# Designing a nanobody against a DUF3368 protein

The target is a DUF3368 domain-containing protein from Methanosarcinales.

Target sequence: MIILDNTALSALAHIDKLNIPLKLFGDTHIPECVYYEGVLKAKKSNRVDRIKKCIEKGQIKVIKSTQKDIEYAESLPKALGPGERYAIAICISEKCLIVTDDLKPRKIAKELGLDVIGTLGILRLARKRNLIGKNELRQSVEMLHEVLYFTDDLEEWVLSDNTT

Starting nanobody, numbered sequentially along the chain: QVQLVETGGGLVQPGGSLKLSCAASGSIEDFLAVGWYRQAPGKQRELVATMFSSGSIFSEDSVKGRFTISRDNAKNTVYLQMNSLKPEDTAVYYCNAVDATSGSAEYWGQGTQVTVSS

The predicted pose of the binder on its target:
């Protein structure tokens, strides 16, 4: 089971690759607060429409927070956004992979013993498994520059010849 | 299919209180989210508060601490307790419910007018 935070959800929607986490890992989930910020509160856009369609098709599921998850999330540093806090809290109880891109939530999740992957890591793995082509990977990484910061080293690593 | 009907709107002085009710024609307990939106004259409809099936509550900063969303599942009813009302809270208030289990069905009430007049 994997959990997306707000940034990962938005980035995958931006590049139209919301189906890739499902193909890689199976059941893909978002916390209720991520649905709140990314769908209910968000202005209408192609990204929001893509998210709604994936939820309608059962490709992304909104996971319920338990009372323990809520209490744990509220105990986490406020420097983390709600989506990051709830994603971490759920993964503590559910033993899941967290998808998050920002440095602070990644550091905290790793310190808590969680498995972490970023959006670029998802794309690299998708390429390695031939779920996307080499040109498709390059185009997706180019589009991600519009919504994510990442280093040239990380980009080179993702785009390197990582197939047989 | 679920029908939503809002009641409890009206005219109130600044600093006053109102409690809005949204009666659902069927069970909304397992819906992903229930909530309240508002639309002031000449403005876009905006989210006010949401309650998820988990009991998690999220509200806009402008109403935080003044408005409280709640529900009674036995009555299929959602509430919005509005305290310390201000003229800028004047709007039509809409109840909303989202059922994500059957293709993201979304239901809206007809709205109830809230007017805060000095």

All structures and all shifts in binding described here are computational predictions, with no measurement to confirm them.

## Design 1: V98M

With V98M in the binder's CDR3, predicted binding is weaker than for the starting nanobody. The original valine only grazes target Y35, and the methionine variant cannot be placed on the target with confidence. A longer side chain might seem able to fill the gap, but this position may favor the compact shape of valine.

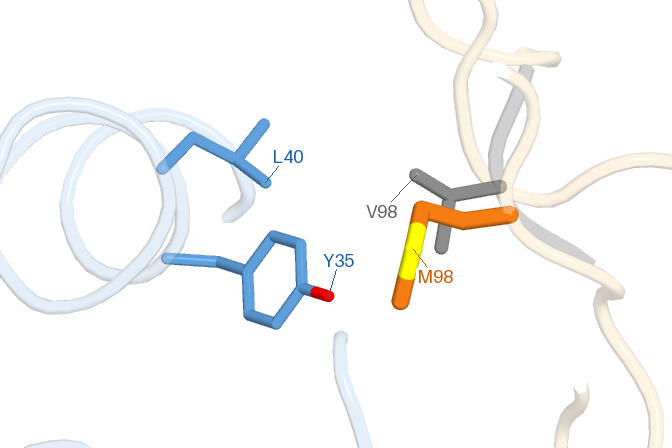
V98M near target Y35 and L40, with the old side chain in gray, the new one in orange and target residues in blue. These views use one predicted model apiece and draw its polar contacts as dashes; a bond that most other predictions lack is treated as absent in the text.

## Design 2: F52V

F52V, in CDR2, is expected to give a weaker binder. The phenylalanine rests against E32, Y35 and Y36 in a helical part of the target, while the valine variant has no reliable pose. Valine is also hydrophobic, but it probably lacks the reach and flat surface needed to cover those tyrosines.

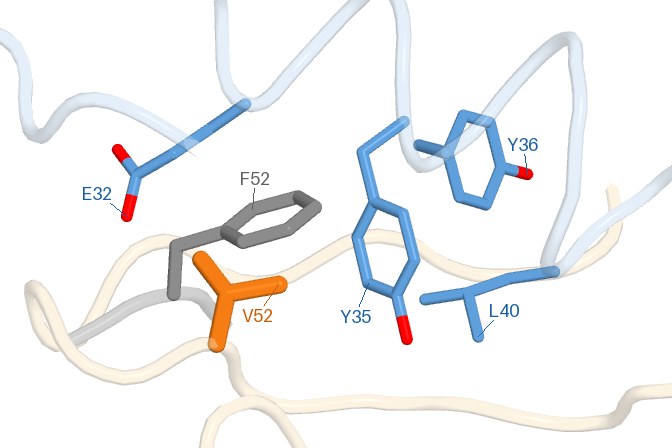
F52V beside target E32, Y35, Y36 and L40.

## Design 3: S54D

Changing CDR2 with S54D makes predicted binding much weaker. The serine forms a hydrogen bond with target E32; with aspartate, the modelled complex is uncertain. A negative charge beside a glutamate is plausibly unfavorable, although aspartate is also larger than serine, and this design cannot separate charge from size.

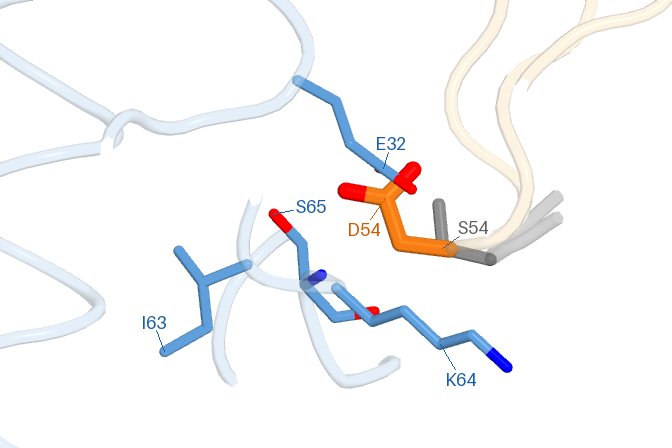
S54D laid onto the earlier design's pose, near target E32, K64 and S65.

## Design 4: A33M

The CDR1 change A33M is expected to make a much weaker binder. The alanine makes only faint contact with target L40, and no dependable pose emerges for the methionine variant. Light contact need not mean spare room: the longer side chain may crowd the target or neighboring binder residues.

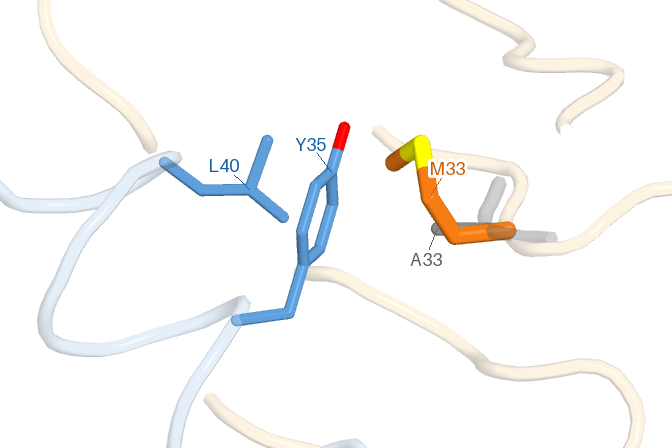
A33M with target Y35 and L40.

## Design 5: S56Y

For S56Y in CDR2, predicted binding is much weaker. The serine sits at the edge of contact with target E32 and I70. The tyrosine variant has no trustworthy placement, so its contacts are unknown, but a large, rigid ring may be more than this site can hold.

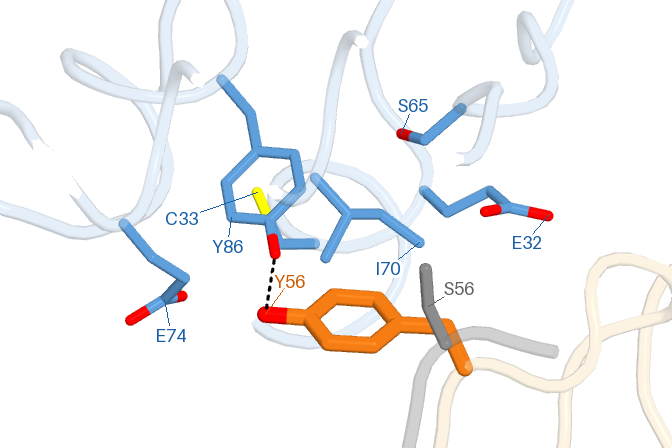
S56Y among target E32, C33, S65, I70, E74 and Y86.

## Design 6: S54Q

S54Q yields what is expected to be a weaker binder. Glutamine could in principle donate a hydrogen bond to target E32 as serine does, yet the variant does not settle into a convincing pose. Since glutamine is neutral, charge repulsion cannot be the whole story at this position, and size becomes a likelier explanation.

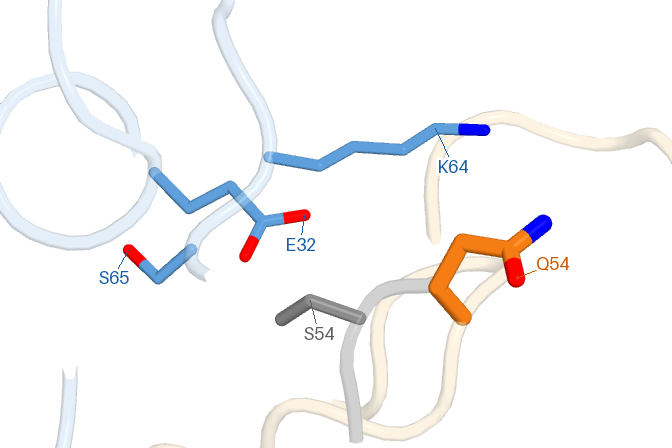
S54Q near target E32, K64 and S65.

## Design 7: S54V

With S54V, predicted binding is much weaker. Valine cannot reproduce the serine's side-chain hydrogen bond to target E32, and the resulting pose is unreliable. Acidic, polar and hydrophobic replacements have now all fared poorly, and each is bulkier than serine.

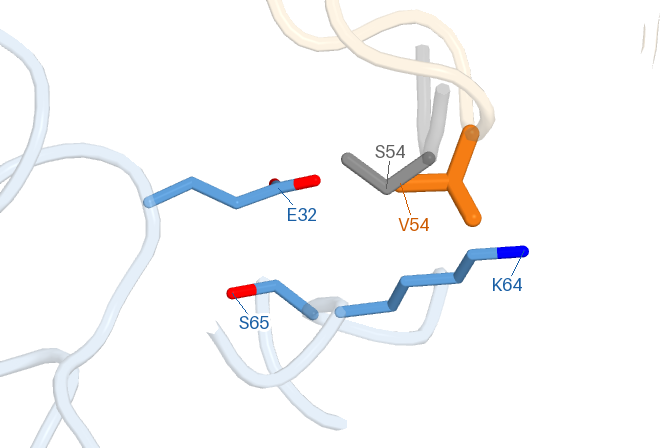
S54V alongside target E32, K64 and S65.

## Design 8: F58I

The CDR2 variant F58I is expected to be a weaker binder. The phenylalanine lies against target C33 and Y36, whereas the isoleucine variant cannot be positioned with confidence. As at binder position 52, an aliphatic side chain seems a poor substitute for a ring that can lie against a tyrosine.

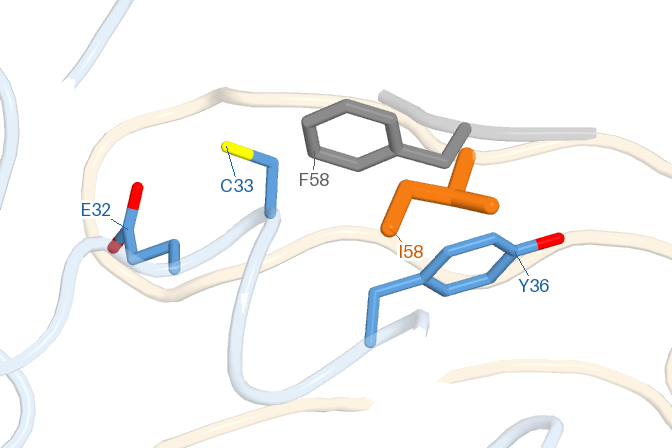
F58I superimposed on the earlier design's pose, with target E32, C33 and Y36.

## Design 9: S53N

S53N, also in CDR2, leaves predicted binding about the same. The serine just brushes target E32 and K64, while asparagine reaches far enough to rest against K64. That extra contact brings no evident benefit, perhaps because a flexible lysine in a loop offers little firm surface. The serine stays.

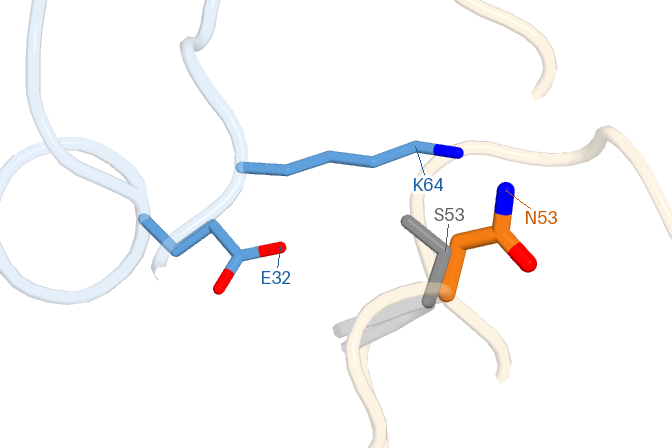
S53N next to target E32 and K64.

## Design 10: S54G

After S54G, predicted binding is essentially unchanged. Glycine gives up the hydrogen bond to target E32 and only skims E32 and K64, while binder F58 gains contact with E32. The hydrogen bond therefore looks dispensable, or at least replaceable, and small size best explains what position 54 tolerates. The change is not kept.

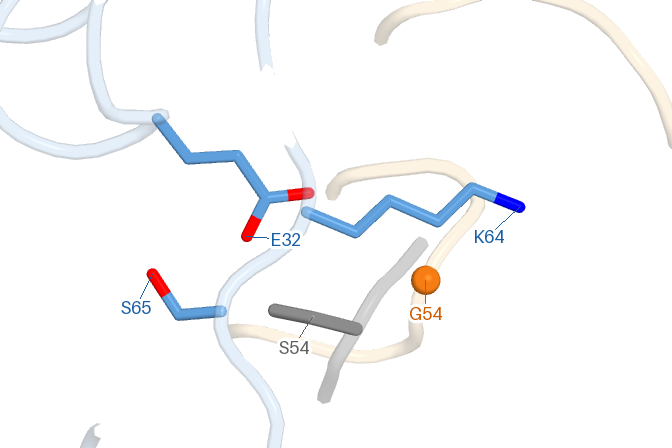
S54G with target E32, K64 and S65.

## Design 11: G103S

G103S in CDR3 is expected to bind about as well as the starting nanobody, still the best design so far. The glycine hardly reaches target E56; serine sits against it, but binder S104 loses its own contact with that residue. One contact seems simply to replace another, and the change is set aside.

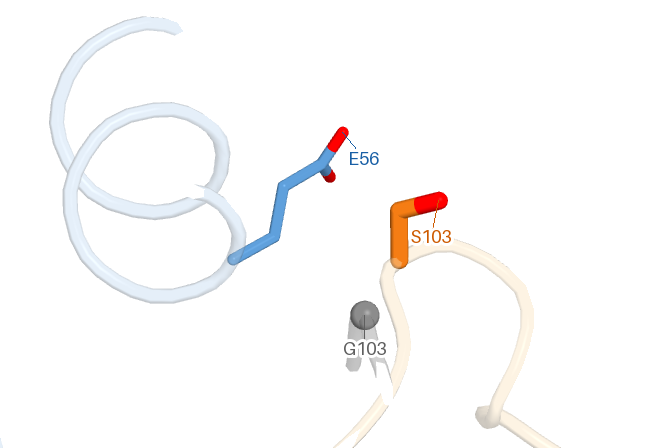
G103S beside target E56.

## Design 12: G103V

With G103V, predicted binding is stronger. Where glycine only grazed target E56, valine nestles against target Y35, K52 and I55. Its branched, nonpolar side chain suits a surface made of a ring, an isoleucine and the hydrocarbon stem of a lysine.

The rest of CDR3 responds too. Binder S102 gains a hydrogen bond to target E56, binder S104 trades simple contact with E56 for a backbone hydrogen bond, and binder E106 forms a salt bridge with target K52. Valine may anchor the loop in a way serine does not. This becomes the best design so far, and G103V is carried forward.

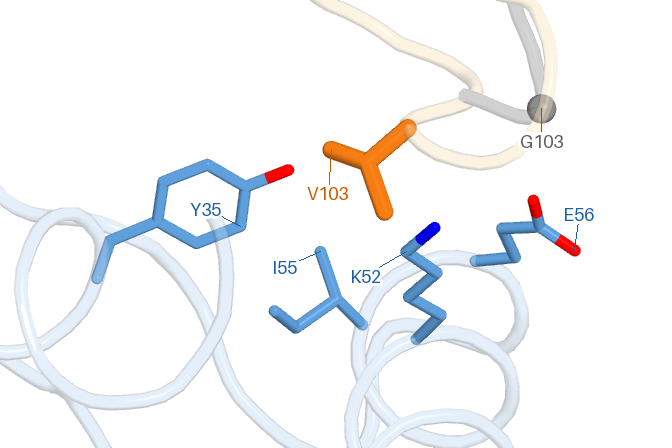
G103V with the old binder laid onto the new pose, near target Y35, K52, I55 and E56.

## Design 13: S59G

Adding S59G in CDR2 makes predicted binding much weaker than for the best design so far. The serine has only marginal contact with target Y36, and the glycine variant's pose is uncertain. So slight a contact does not explain the result; glycine may loosen the backbone that supports binder F58 and E60.

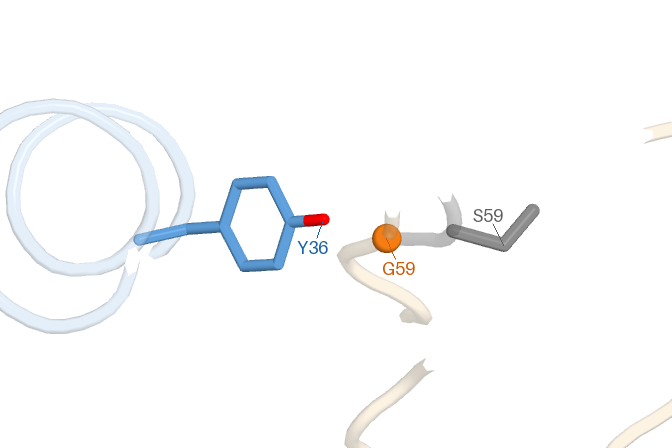
S59G laid onto the earlier design's pose, near target Y36.

## Design 14: S54N

S54N is expected to produce a much weaker binder. The serine's hydrogen bond to target E32 gives way to a complex that cannot be modelled reliably. Asparagine is nearly the size of aspartate but uncharged, which supports the inference that position 54 has little room for anything larger than serine.

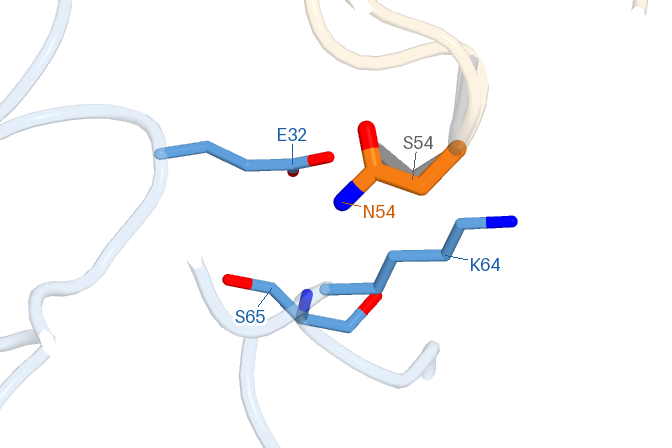
S54N overlaid on the earlier design's pose, with target E32, K64 and S65.

## Design 15: S102P

For the CDR3 change S102P, predicted binding is much weaker. Serine's hydrogen bond to target E56 dwindles to a glancing touch from proline. Binder V103 loses contact with target K52, the E106 salt bridge to K52 breaks, and binder S104 falls back from a backbone hydrogen bond to simple contact with E56. A new hydrogen bond from binder Y37 to the backbone of target L40 does not compensate. Proline's constrained backbone probably distorts the loop.

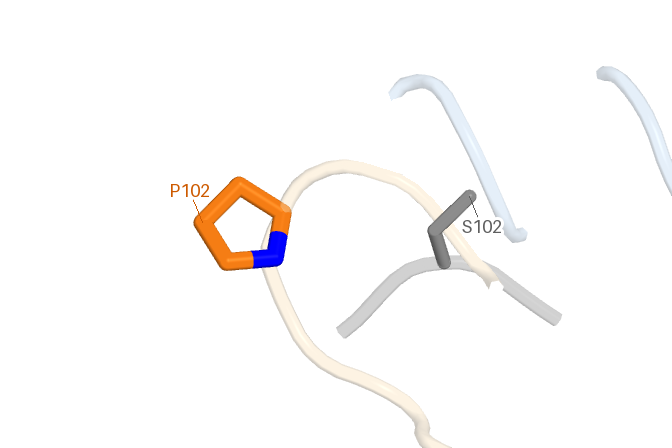
S102P with the old binder laid onto the new pose and no target residue close enough to be drawn.

## Design 16: S104R

The CDR3 variant S104R is expected to be a much weaker binder. Serine makes hydrogen bonds to target E56, including through the backbone, whereas arginine merely leans on E56 and forms no salt bridge. Binder S102 also loses its hydrogen bond to E56, binder V103 leaves target I55, and the salt bridge between binder E60 and target K41 disappears. Despite its complementary charge, arginine seems too large to preserve the loop's fit.

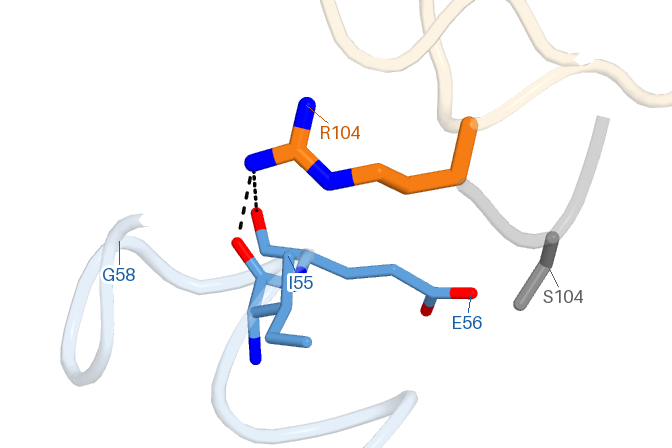
S104R with the old binder laid onto the new pose, beside target I55, E56 and G58.

## Design 17: S102L

S102L makes predicted binding stronger. Leucine exchanges the serine's hydrogen bond to target E56 for close packing against the same residue, and the other contacts hold. It may cover the glutamate's nonpolar stem, while an exposed hydrogen bond is often worth little because water competes for it. This suggests that proline's problem was loop shape more than the missing bond. The best design so far now carries S102L+G103V.

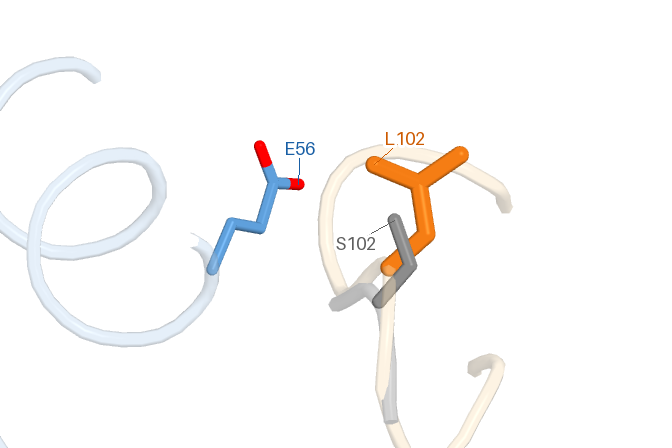
S102L next to target E56.

## Design 18: S56V

With S56V added in CDR2, predicted binding is stronger. In the best design so far, this serine forms a hydrogen bond with target E32. Valine instead tucks against target E32, I70 and Y86, and the design improves even though binder E60 loses its salt bridge to target K41. The site appears to welcome a compact hydrophobic group, whereas tyrosine, tried in the starting nanobody, was probably too large. S56V is kept.

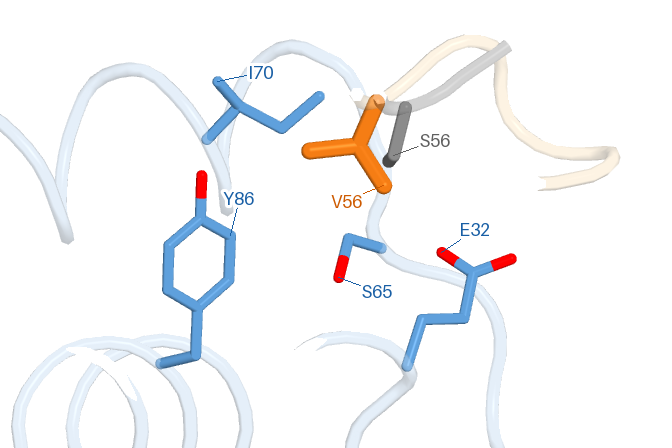
S56V among target E32, S65, I70 and Y86.

## The best design overall

The best design is S56V+S102L+G103V, which is expected to be a much stronger binder than the starting nanobody and has a confidently modelled interface.

Final sequence: QVQLVETGGGLVQPGGSLKLSCAASGSIEDFLAVGWYRQAPGKQRELVATMFSSGVIFSEDSVKGRFTISRDNAKNTVYLQMNSLKPEDTAVYYCNAVDATLVSAEYWGQGTQVTVSS

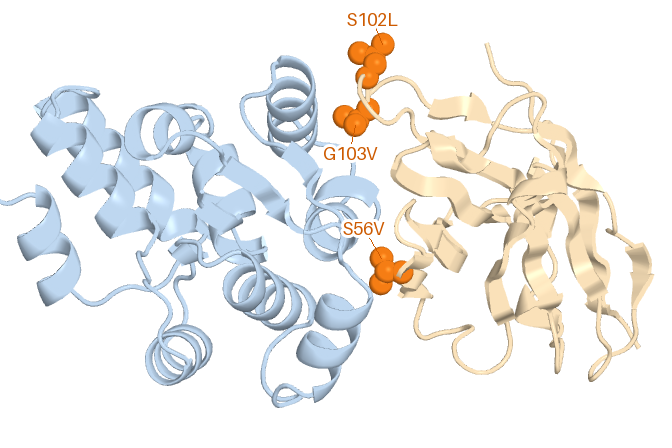
The whole final complex, with the target in pale blue, the binder in pale orange and side chains that differ from the start as orange spheres.

## What this target wants from a binder

The predictions favor broad hydrophobic coverage of the helical surface around target Y35, Y36 and L40. Binder F52 and F58 do better as aromatic rings than as the aliphatic residues tried. Binder L32, L47 and T50 extend this coverage, and binder E60 ends up hydrogen-bonded to target Y36 and resting on K41, though none of these was varied.

The predicted gains come from modest nonpolar side chains: valine at binder position 56 against target I70 and Y86, valine at 103 against K52, I55 and E56, and leucine at 102 against E56. Polar contacts complete the CDR3 patch, with serine at 104 hydrogen-bonding to target E56 and glutamate at 106 pairing with target K52.

Binder position 54, beside target E32, favors serine or glycine over every larger residue tried. The predictions also argue against methionine at binder positions 33 and 98, tyrosine at 56, glycine at 59, proline at 102 and arginine at 104. Overall, they favor side chains that fit the available space and preserve loop shape over those that merely add bulk or an opposite charge.